# Substitutions in a minibinder against an ABM domain-containing protein

The target, an ABM domain-containing protein from Actinomycetes: MTVEYIRYRIAEPDRRTAFEKAYAAAASHLYAAPQCLAYELSRGVEEPERYVLRIEWSSVHDHEQGFRHGPHFPPFLAEIRPYAGDVEEMTHYERTLVVDKRRM

The starting minibinder, 74 residues long: MTAAEARARILRLIVRKKQLLNQMKREPGTPGGDAAILEFMEAMAAIAKLEAYLSPGQRRELKAIDRRVENAGQ

Predicted complex (target, then binder):
Amino acid sequence: MTVEYIRYRIAEPDRRTAFEKAYAAAASHLYAAPQCLAYELSRGVEEPERYVLRIEWSSVHDHEQGFRHGPHFPPFLAEIRPYAGDVEEMTHYERTLVVDKRRM
Amino acid sequence: MTAAEARARILRLIVRKKQLLNQMKREPGTPGGDAAILEFMEAMAAIAKLEAYLSPGQRRELKAIDRRVENAGQ
């Protein structure tokens, strides 16, 4: 199981609500993709111009080969296309056994 | 791979990212523009992998360069 973090910087305040709405629309295409196990968009508290999208993928291979070449990627891209240039960072991490889900 | 080799590759990817950013702005919603978005995302991922060979100070230097390149030509 792999976790992807995509960090955005939305410099213009008037674009931030539209960015959040675009990801709300794009979320249905992530939900439809069997390779995507979870997603979460968070806005920075200290830096409200910055966002982190956290996506759980079944694997890096399934993300890069399955999702990006699958039928759900084009409609996902269409929703977030205006914000693609605002990406500052994209990284993958492996989850460790250090997790706590007691407060869900 | 050495830190010097990784740094050189990252610098080339930074320049390529700027070219792709400009293309995405020129060709929104076209097959060429969408291909540029994909390559831009791939370049970001490639930079992240190459940063494994660098010190924190080297990473900070390259991020500052990346921001300067991104802002050039405004």

The target site joins a helical surface (R68, F73, L77, I80, R81, A84, G85), through loop residue V87, to a strand running from E88 to T91. The binder meets it mainly with helix 2: D34, I37 and L38 face the helical surface, while M41 and M44 reach the strand. Every structure and binding effect described here is computed rather than measured. Each trial modifies the reference, the best design so far, and all substitutions are in the binder.

## D34->R and M41->L

In this binder, D34->R with M41->L is predicted to reduce binding. Originally, D34 forms a salt bridge with target R81 and M41 rests on target M90; the variant cannot be placed reliably. Repulsion between the arginines is plausible, but the leucine may also contribute.

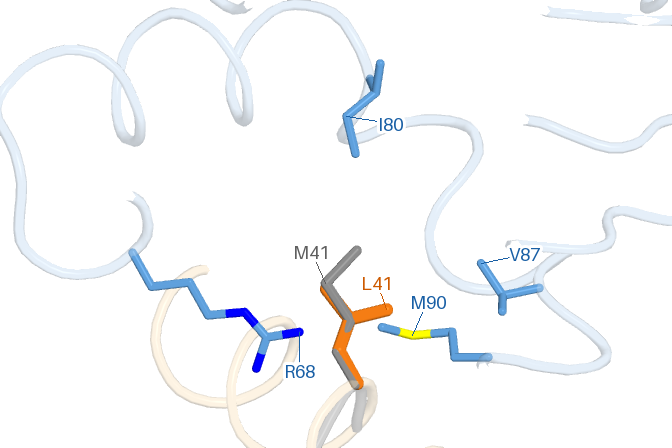
M41->L overlaid on the earlier pose near target R68, I80, V87 and M90, with the old side chain gray, the new orange and the target blue. Here and below, any dashes link polar atoms that lie close in one sampled model; the text counts only contacts that most of the models share.

## G29->Q

G29->Q may render the binder less potent than the reference in predicted binding. This loop glycine grazes target R81, and glutamine leaves the binding arrangement uncertain. Contacts offer no explanation, though the loop may need glycine's flexibility.

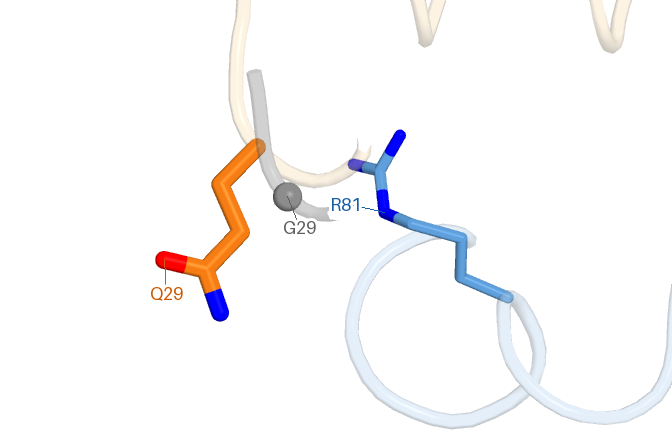
G29->Q near target R81.

## M44->V

Computed binding strength for the M44->V variant seems far higher than for the reference. Methionine spreads across target V87 to M90, whereas valine touches only E89 and M90. Binder M41 now also reaches target A84 and V87, suggesting that helix 2 seats better. This variant becomes the reference.

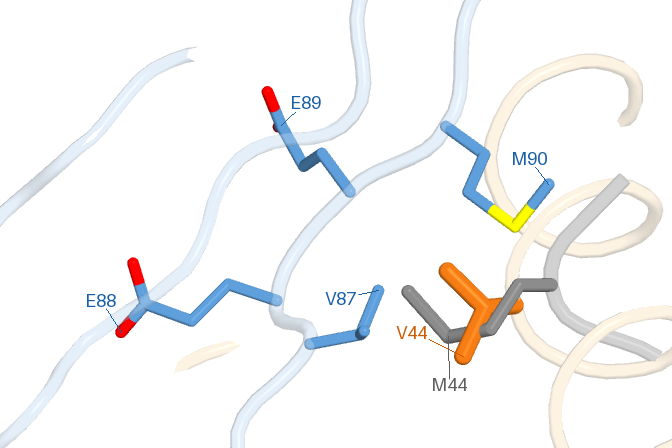
M44->V beside target V87, E88, E89 and M90.

## F40->H and E51->Y

F40->H with E51->Y is expected to weaken binding greatly. On helix 2, F40 lies against target G85, which histidine only brushes. Y51 removes a like-charge pairing with target E89 but finds no lasting contact. Binder L21 loses target G85, and M41 loses target A84 and V87, so lost packing may outweigh any electrostatic relief.

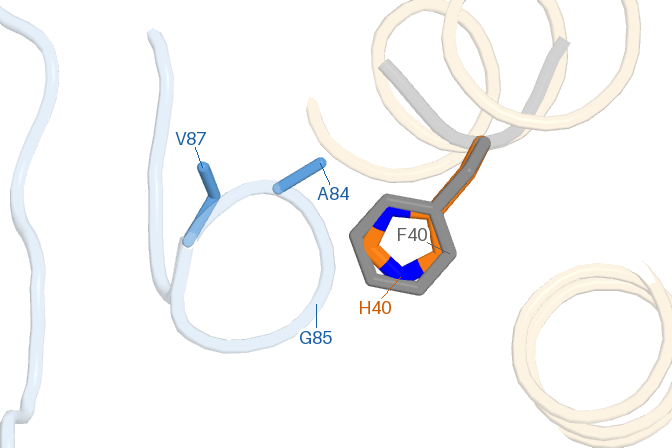
F40->H near target A84, G85 and V87.

## K63->R

If we introduce K63->R, the prediction is roughly steady binding. Both side chains form a salt bridge from helix 3 to target E89, so either positive group appears to serve. The reference keeps lysine.

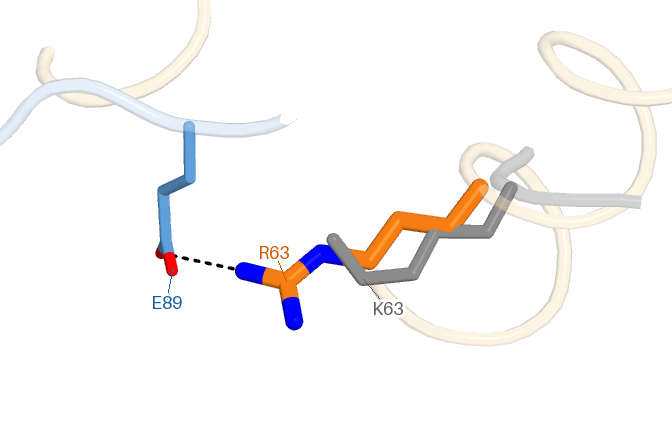
K63->R beside target E89.

## I37->Q and M41->L

Modelling I37->Q with M41->L suggests much poorer binding. In the reference, I37 covers target L77, R81 and A84, and M41 covers target A84, V87 and M90. The variant has no dependable placement. A polar amide may suit this largely nonpolar patch badly, although its effect is not separated from leucine's.

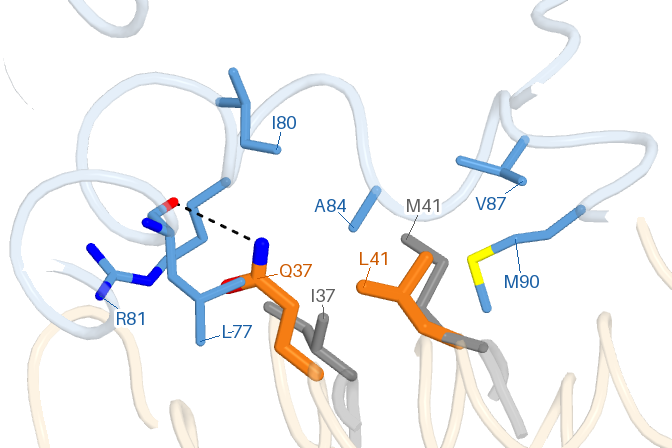
I37->Q and M41->L among target L77, I80, R81, A84, V87 and M90.

## F40->Y and E42->D

In this binder, F40->Y with E42->D does not appreciably alter predicted binding. Tyrosine keeps the ring against target G85 and adds hydrogen bonds to the backbone of G85 and V87. On helix 2, the shorter D42 preserves the salt bridge to target R68. The pair is not adopted.

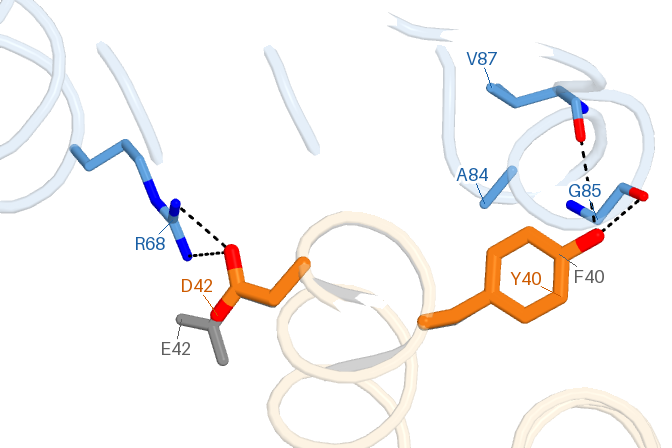
F40->Y and E42->D with target R68, A84, G85 and V87.

## M41->W and E42->D

M41->W with E42->D may make the binder more potent than the reference, according to the prediction. Tryptophan retains methionine's contacts, extends to target F73, L77 and I80, and hydrogen-bonds to the backbone of target A84. D42 still pairs with target R68. Fuller hydrophobic packing is a plausible cause, though tryptophan is not tested alone. Both substitutions are carried forward.

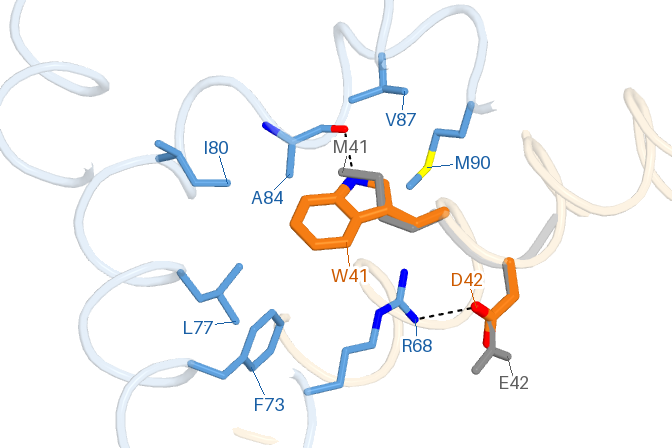
M41->W and E42->D with target R68, F73, L77, I80, A84, V87 and M90.

## V44->H and E70->H

Predicted binding strength with V44->H and E70->H seems higher than for the reference. Where valine touches target E89 and M90, H44 lies against V87, E88 and M90 and hydrogen-bonds to the backbone of the first two. On helix 3, H70 skims target G85, where glutamate has no stable contact, and binder K63 gains a salt bridge to target E89. The credit cannot be divided, and both histidines enter the reference.

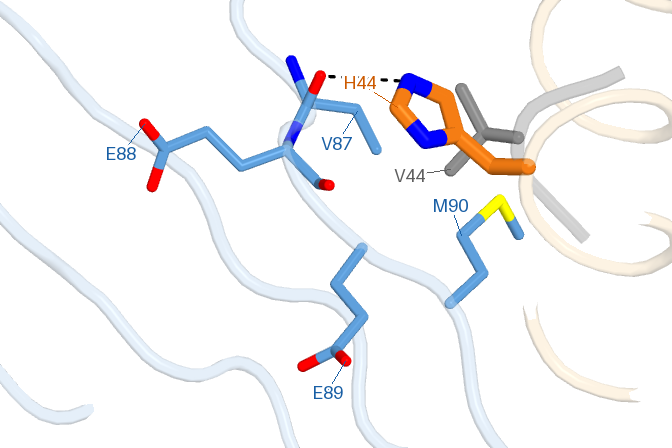
V44->H beside target V87, E88, E89 and M90.

## I37->R and L38->I

I37->R with L38->I is expected to weaken binding sharply. The reference sets I37 against target L77, R81 and A84, and L38 against target R68 and F73; the variant's position is unresolved. Arginine may be repelled by R81, and isoleucine's branching may fit poorly.

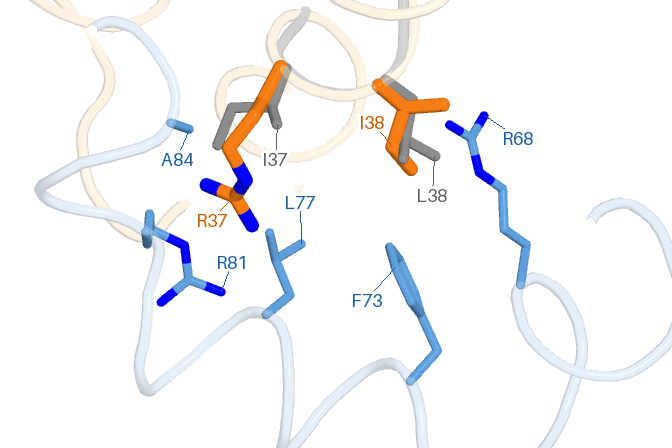
I37->R and L38->I overlaid on the earlier pose, with target R68, F73, L77, R81 and A84.

## M24->Y

If we introduce M24->Y, we see much looser modelled binding. On helix 1, methionine only grazes target A84 and G85, whereas tyrosine leans on target R81 and hydrogen-bonds to its backbone. Binder I37 loses target L77, however, suggesting that the ring disturbs neighbouring packing.

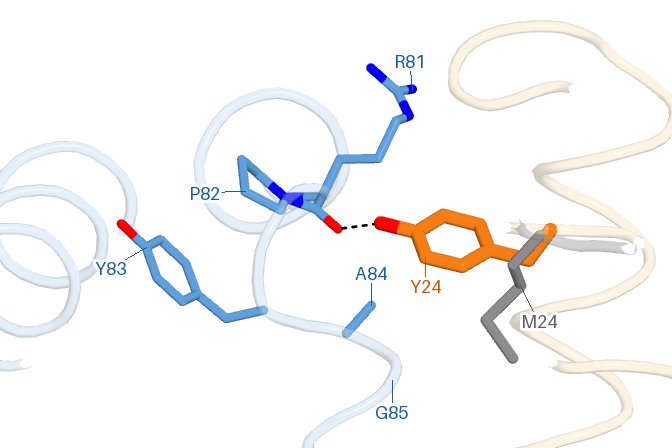
M24->Y near target R81 to G85.

## F40->Y

Modelling F40->Y alone suggests essentially unchanged binding. The ring stays on target G85 and again adds hydrogen bonds to the backbone of G85 and V87. These may only repay the cost of removing water from the polar groups. Phenylalanine stays.

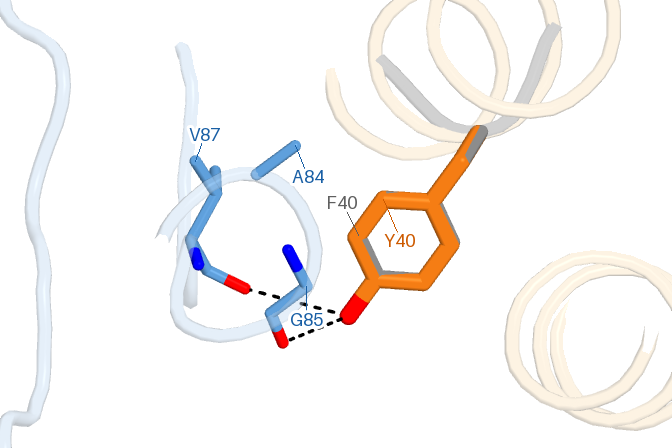
F40->Y beside target A84, G85 and V87.

## F40->R and H44->V

In this binder, F40->R with H44->V leaves predicted binding about level. Arginine maintains packing against target G85 and hydrogen-bonds to its backbone, while valine gives up histidine's hydrogen bonds. Binder R67 gains a salt bridge with target E88 but approaches target R9, and binder L21 leaves G85. Gains and losses may cancel; the reference stands.

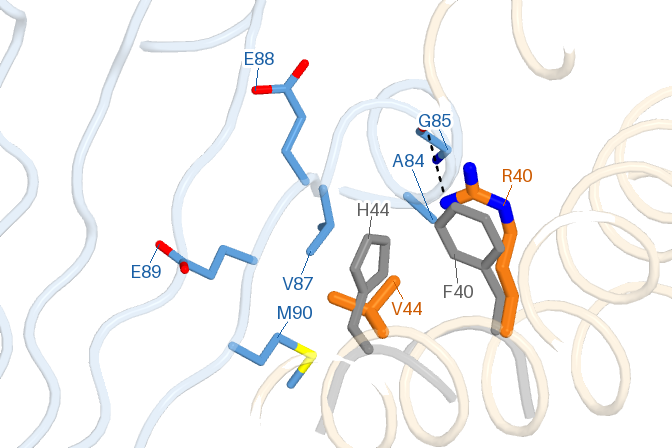
F40->R and H44->V with target A84, G85 and V87 to M90.

## G29->E and F40->D

G29->E with F40->D may render the binder less potent, as computed against the reference. E29 settles against target R81 and binder H70 hydrogen-bonds to the backbone of target G85. However, D40 abandons the packing against G85, and binder W41 loses target A84 and V87. A short carboxylate probably replaces the ring poorly, though the loop change may also cost.

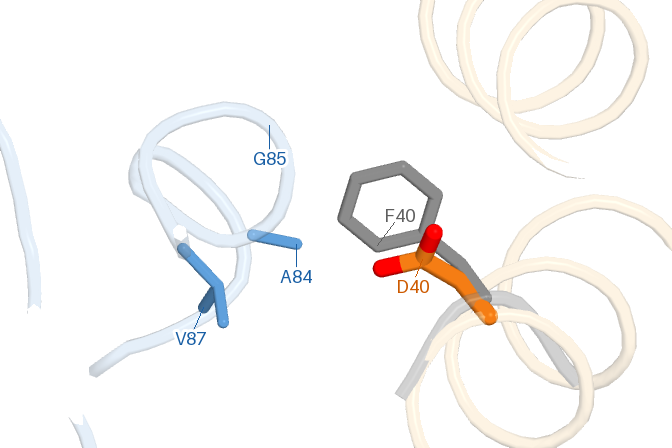
F40->D near target A84, G85 and V87.

## L21->R and D34->E

Computed binding strength with L21->R and D34->E seems far lower than for the reference. On helix 1, R21 trades packing against target G85 for a backbone hydrogen bond. E34 keeps the salt bridge to target R81 but loses target L77, and binder W41 loses target V87. The polar contacts apparently cannot make up for the lost packing.

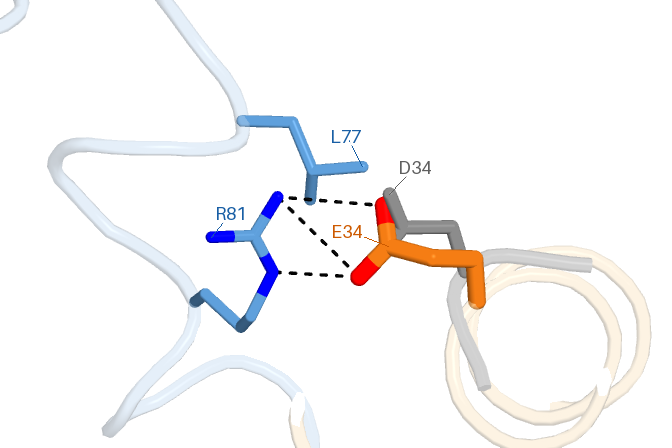
D34->E beside target L77 and R81.

## W41->L and K63->R

W41->L with K63->R is expected to weaken binding. Leucine reaches only target V87 and M90, giving up F73, L77, I80 and A84, and binder H44 loses target M90. Because R63 retains its bridge to target E89 and is neutral alone in an earlier trial, removing tryptophan is the likelier cause.

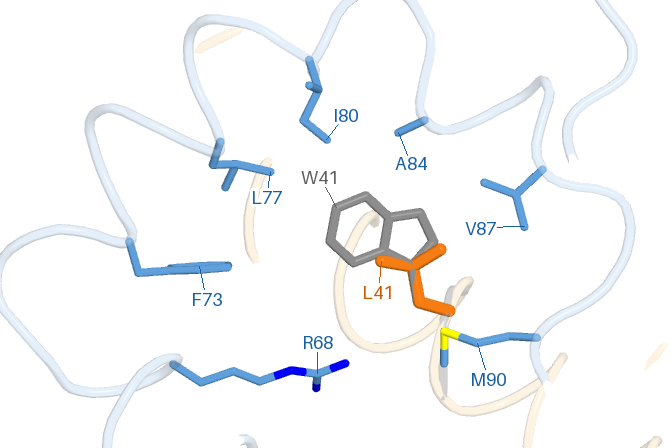
W41->L among target F73, L77, I80, A84, V87 and M90.

## W41->M and H44->M

If we introduce W41->M and H44->M, the prediction is much looser binding. M41 retains only target M90, while M44 lies along the strand without histidine's hydrogen bonds. Binder K63 also loses its bridge to target E89. Binder H70 gains a hydrogen bond to the backbone of target G85, apparently too little to compensate.

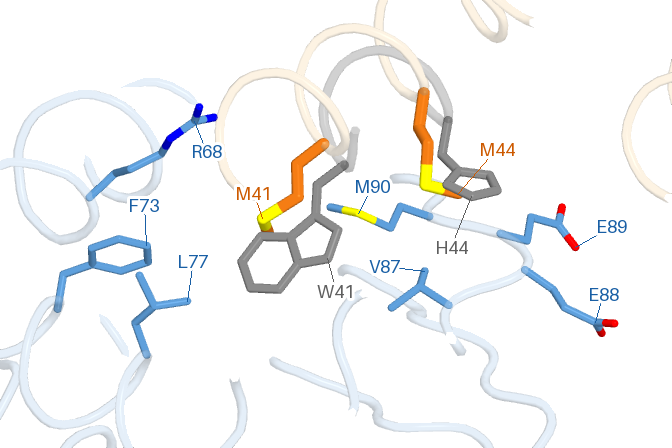
W41->M and H44->M with target R68, F73, L77 and V87 to M90.

## H44->R

Modelling H44->R suggests far poorer binding. Arginine keeps the backbone hydrogen bond to target V87, but loses that to E88 and the packing against V87 and M90. Binder L21 and K63 also part from target G85 and E89, respectively. Despite the acidic strand, a long side chain seems to fit badly here, as methionine also suggests.

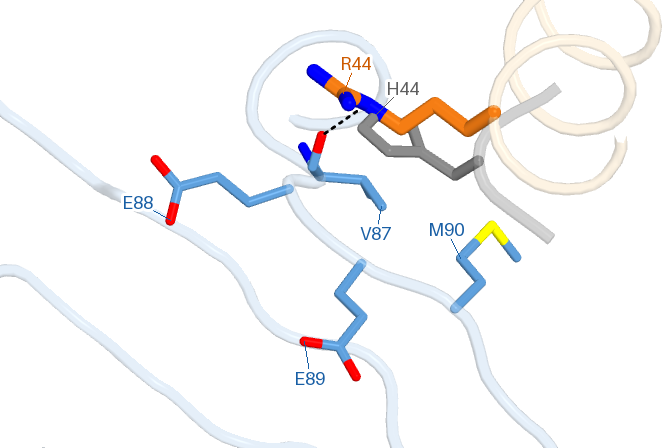
H44->R beside target V87, E88, E89 and M90.

## L21->K and A48->H

In this binder, L21->K with A48->H reduces predicted binding. On helix 2, H48 rests on target T91, which alanine scarcely reaches. Yet lysine only brushes target G85, where leucine packs, and binder H44 loses its hydrogen bond to target E88. These losses may outweigh the new peripheral contact.

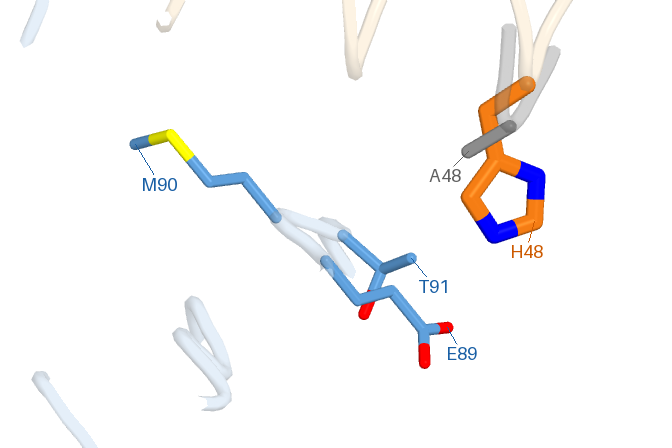
A48->H near target E89, M90 and T91.

## The design with M41->W, E42->D, M44->H and E70->H

The best design overall, predicted to bind far better than the start, is: MTAAEARARILRLIVRKKQLLNQMKREPGTPGGDAAILEFWDAHAAIAKLEAYLSPGQRRELKAIDRRVHNAGQ

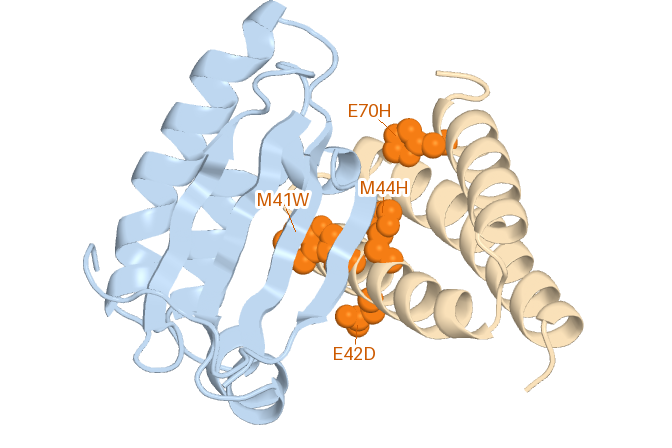
The final complex, with the target pale blue, the binder pale orange and side chains that differ from the start as orange spheres.

Its interface is modelled with confidence and rests mainly on helix 2. The predictions favor a large aromatic at binder position 41, where tryptophan spans the target's hydrophobic patch from F73 to M90, flanked by nonpolar I37 and L38. Position 44 suits a compact side chain, valine or a histidine that hydrogen-bonds to the target backbone. Target G85 is best kept covered by binder L21 and by phenylalanine, tyrosine or perhaps arginine at position 40. Around this core, binder D34, D42 and K63 complement target R81, R68 and E89, with conservative exchanges apparently tolerated at 42 and 63.

The predictions disfavor methionine or arginine at binder position 44, tyrosine at 24 and glutamine at 29. Paired substitutions argue, less directly, against polar residues at 21 and 37, leucine at 41, histidine or aspartate at 40, and replacing D34. Added hydrogen bonds bring no predicted benefit in the variants that also lose core packing.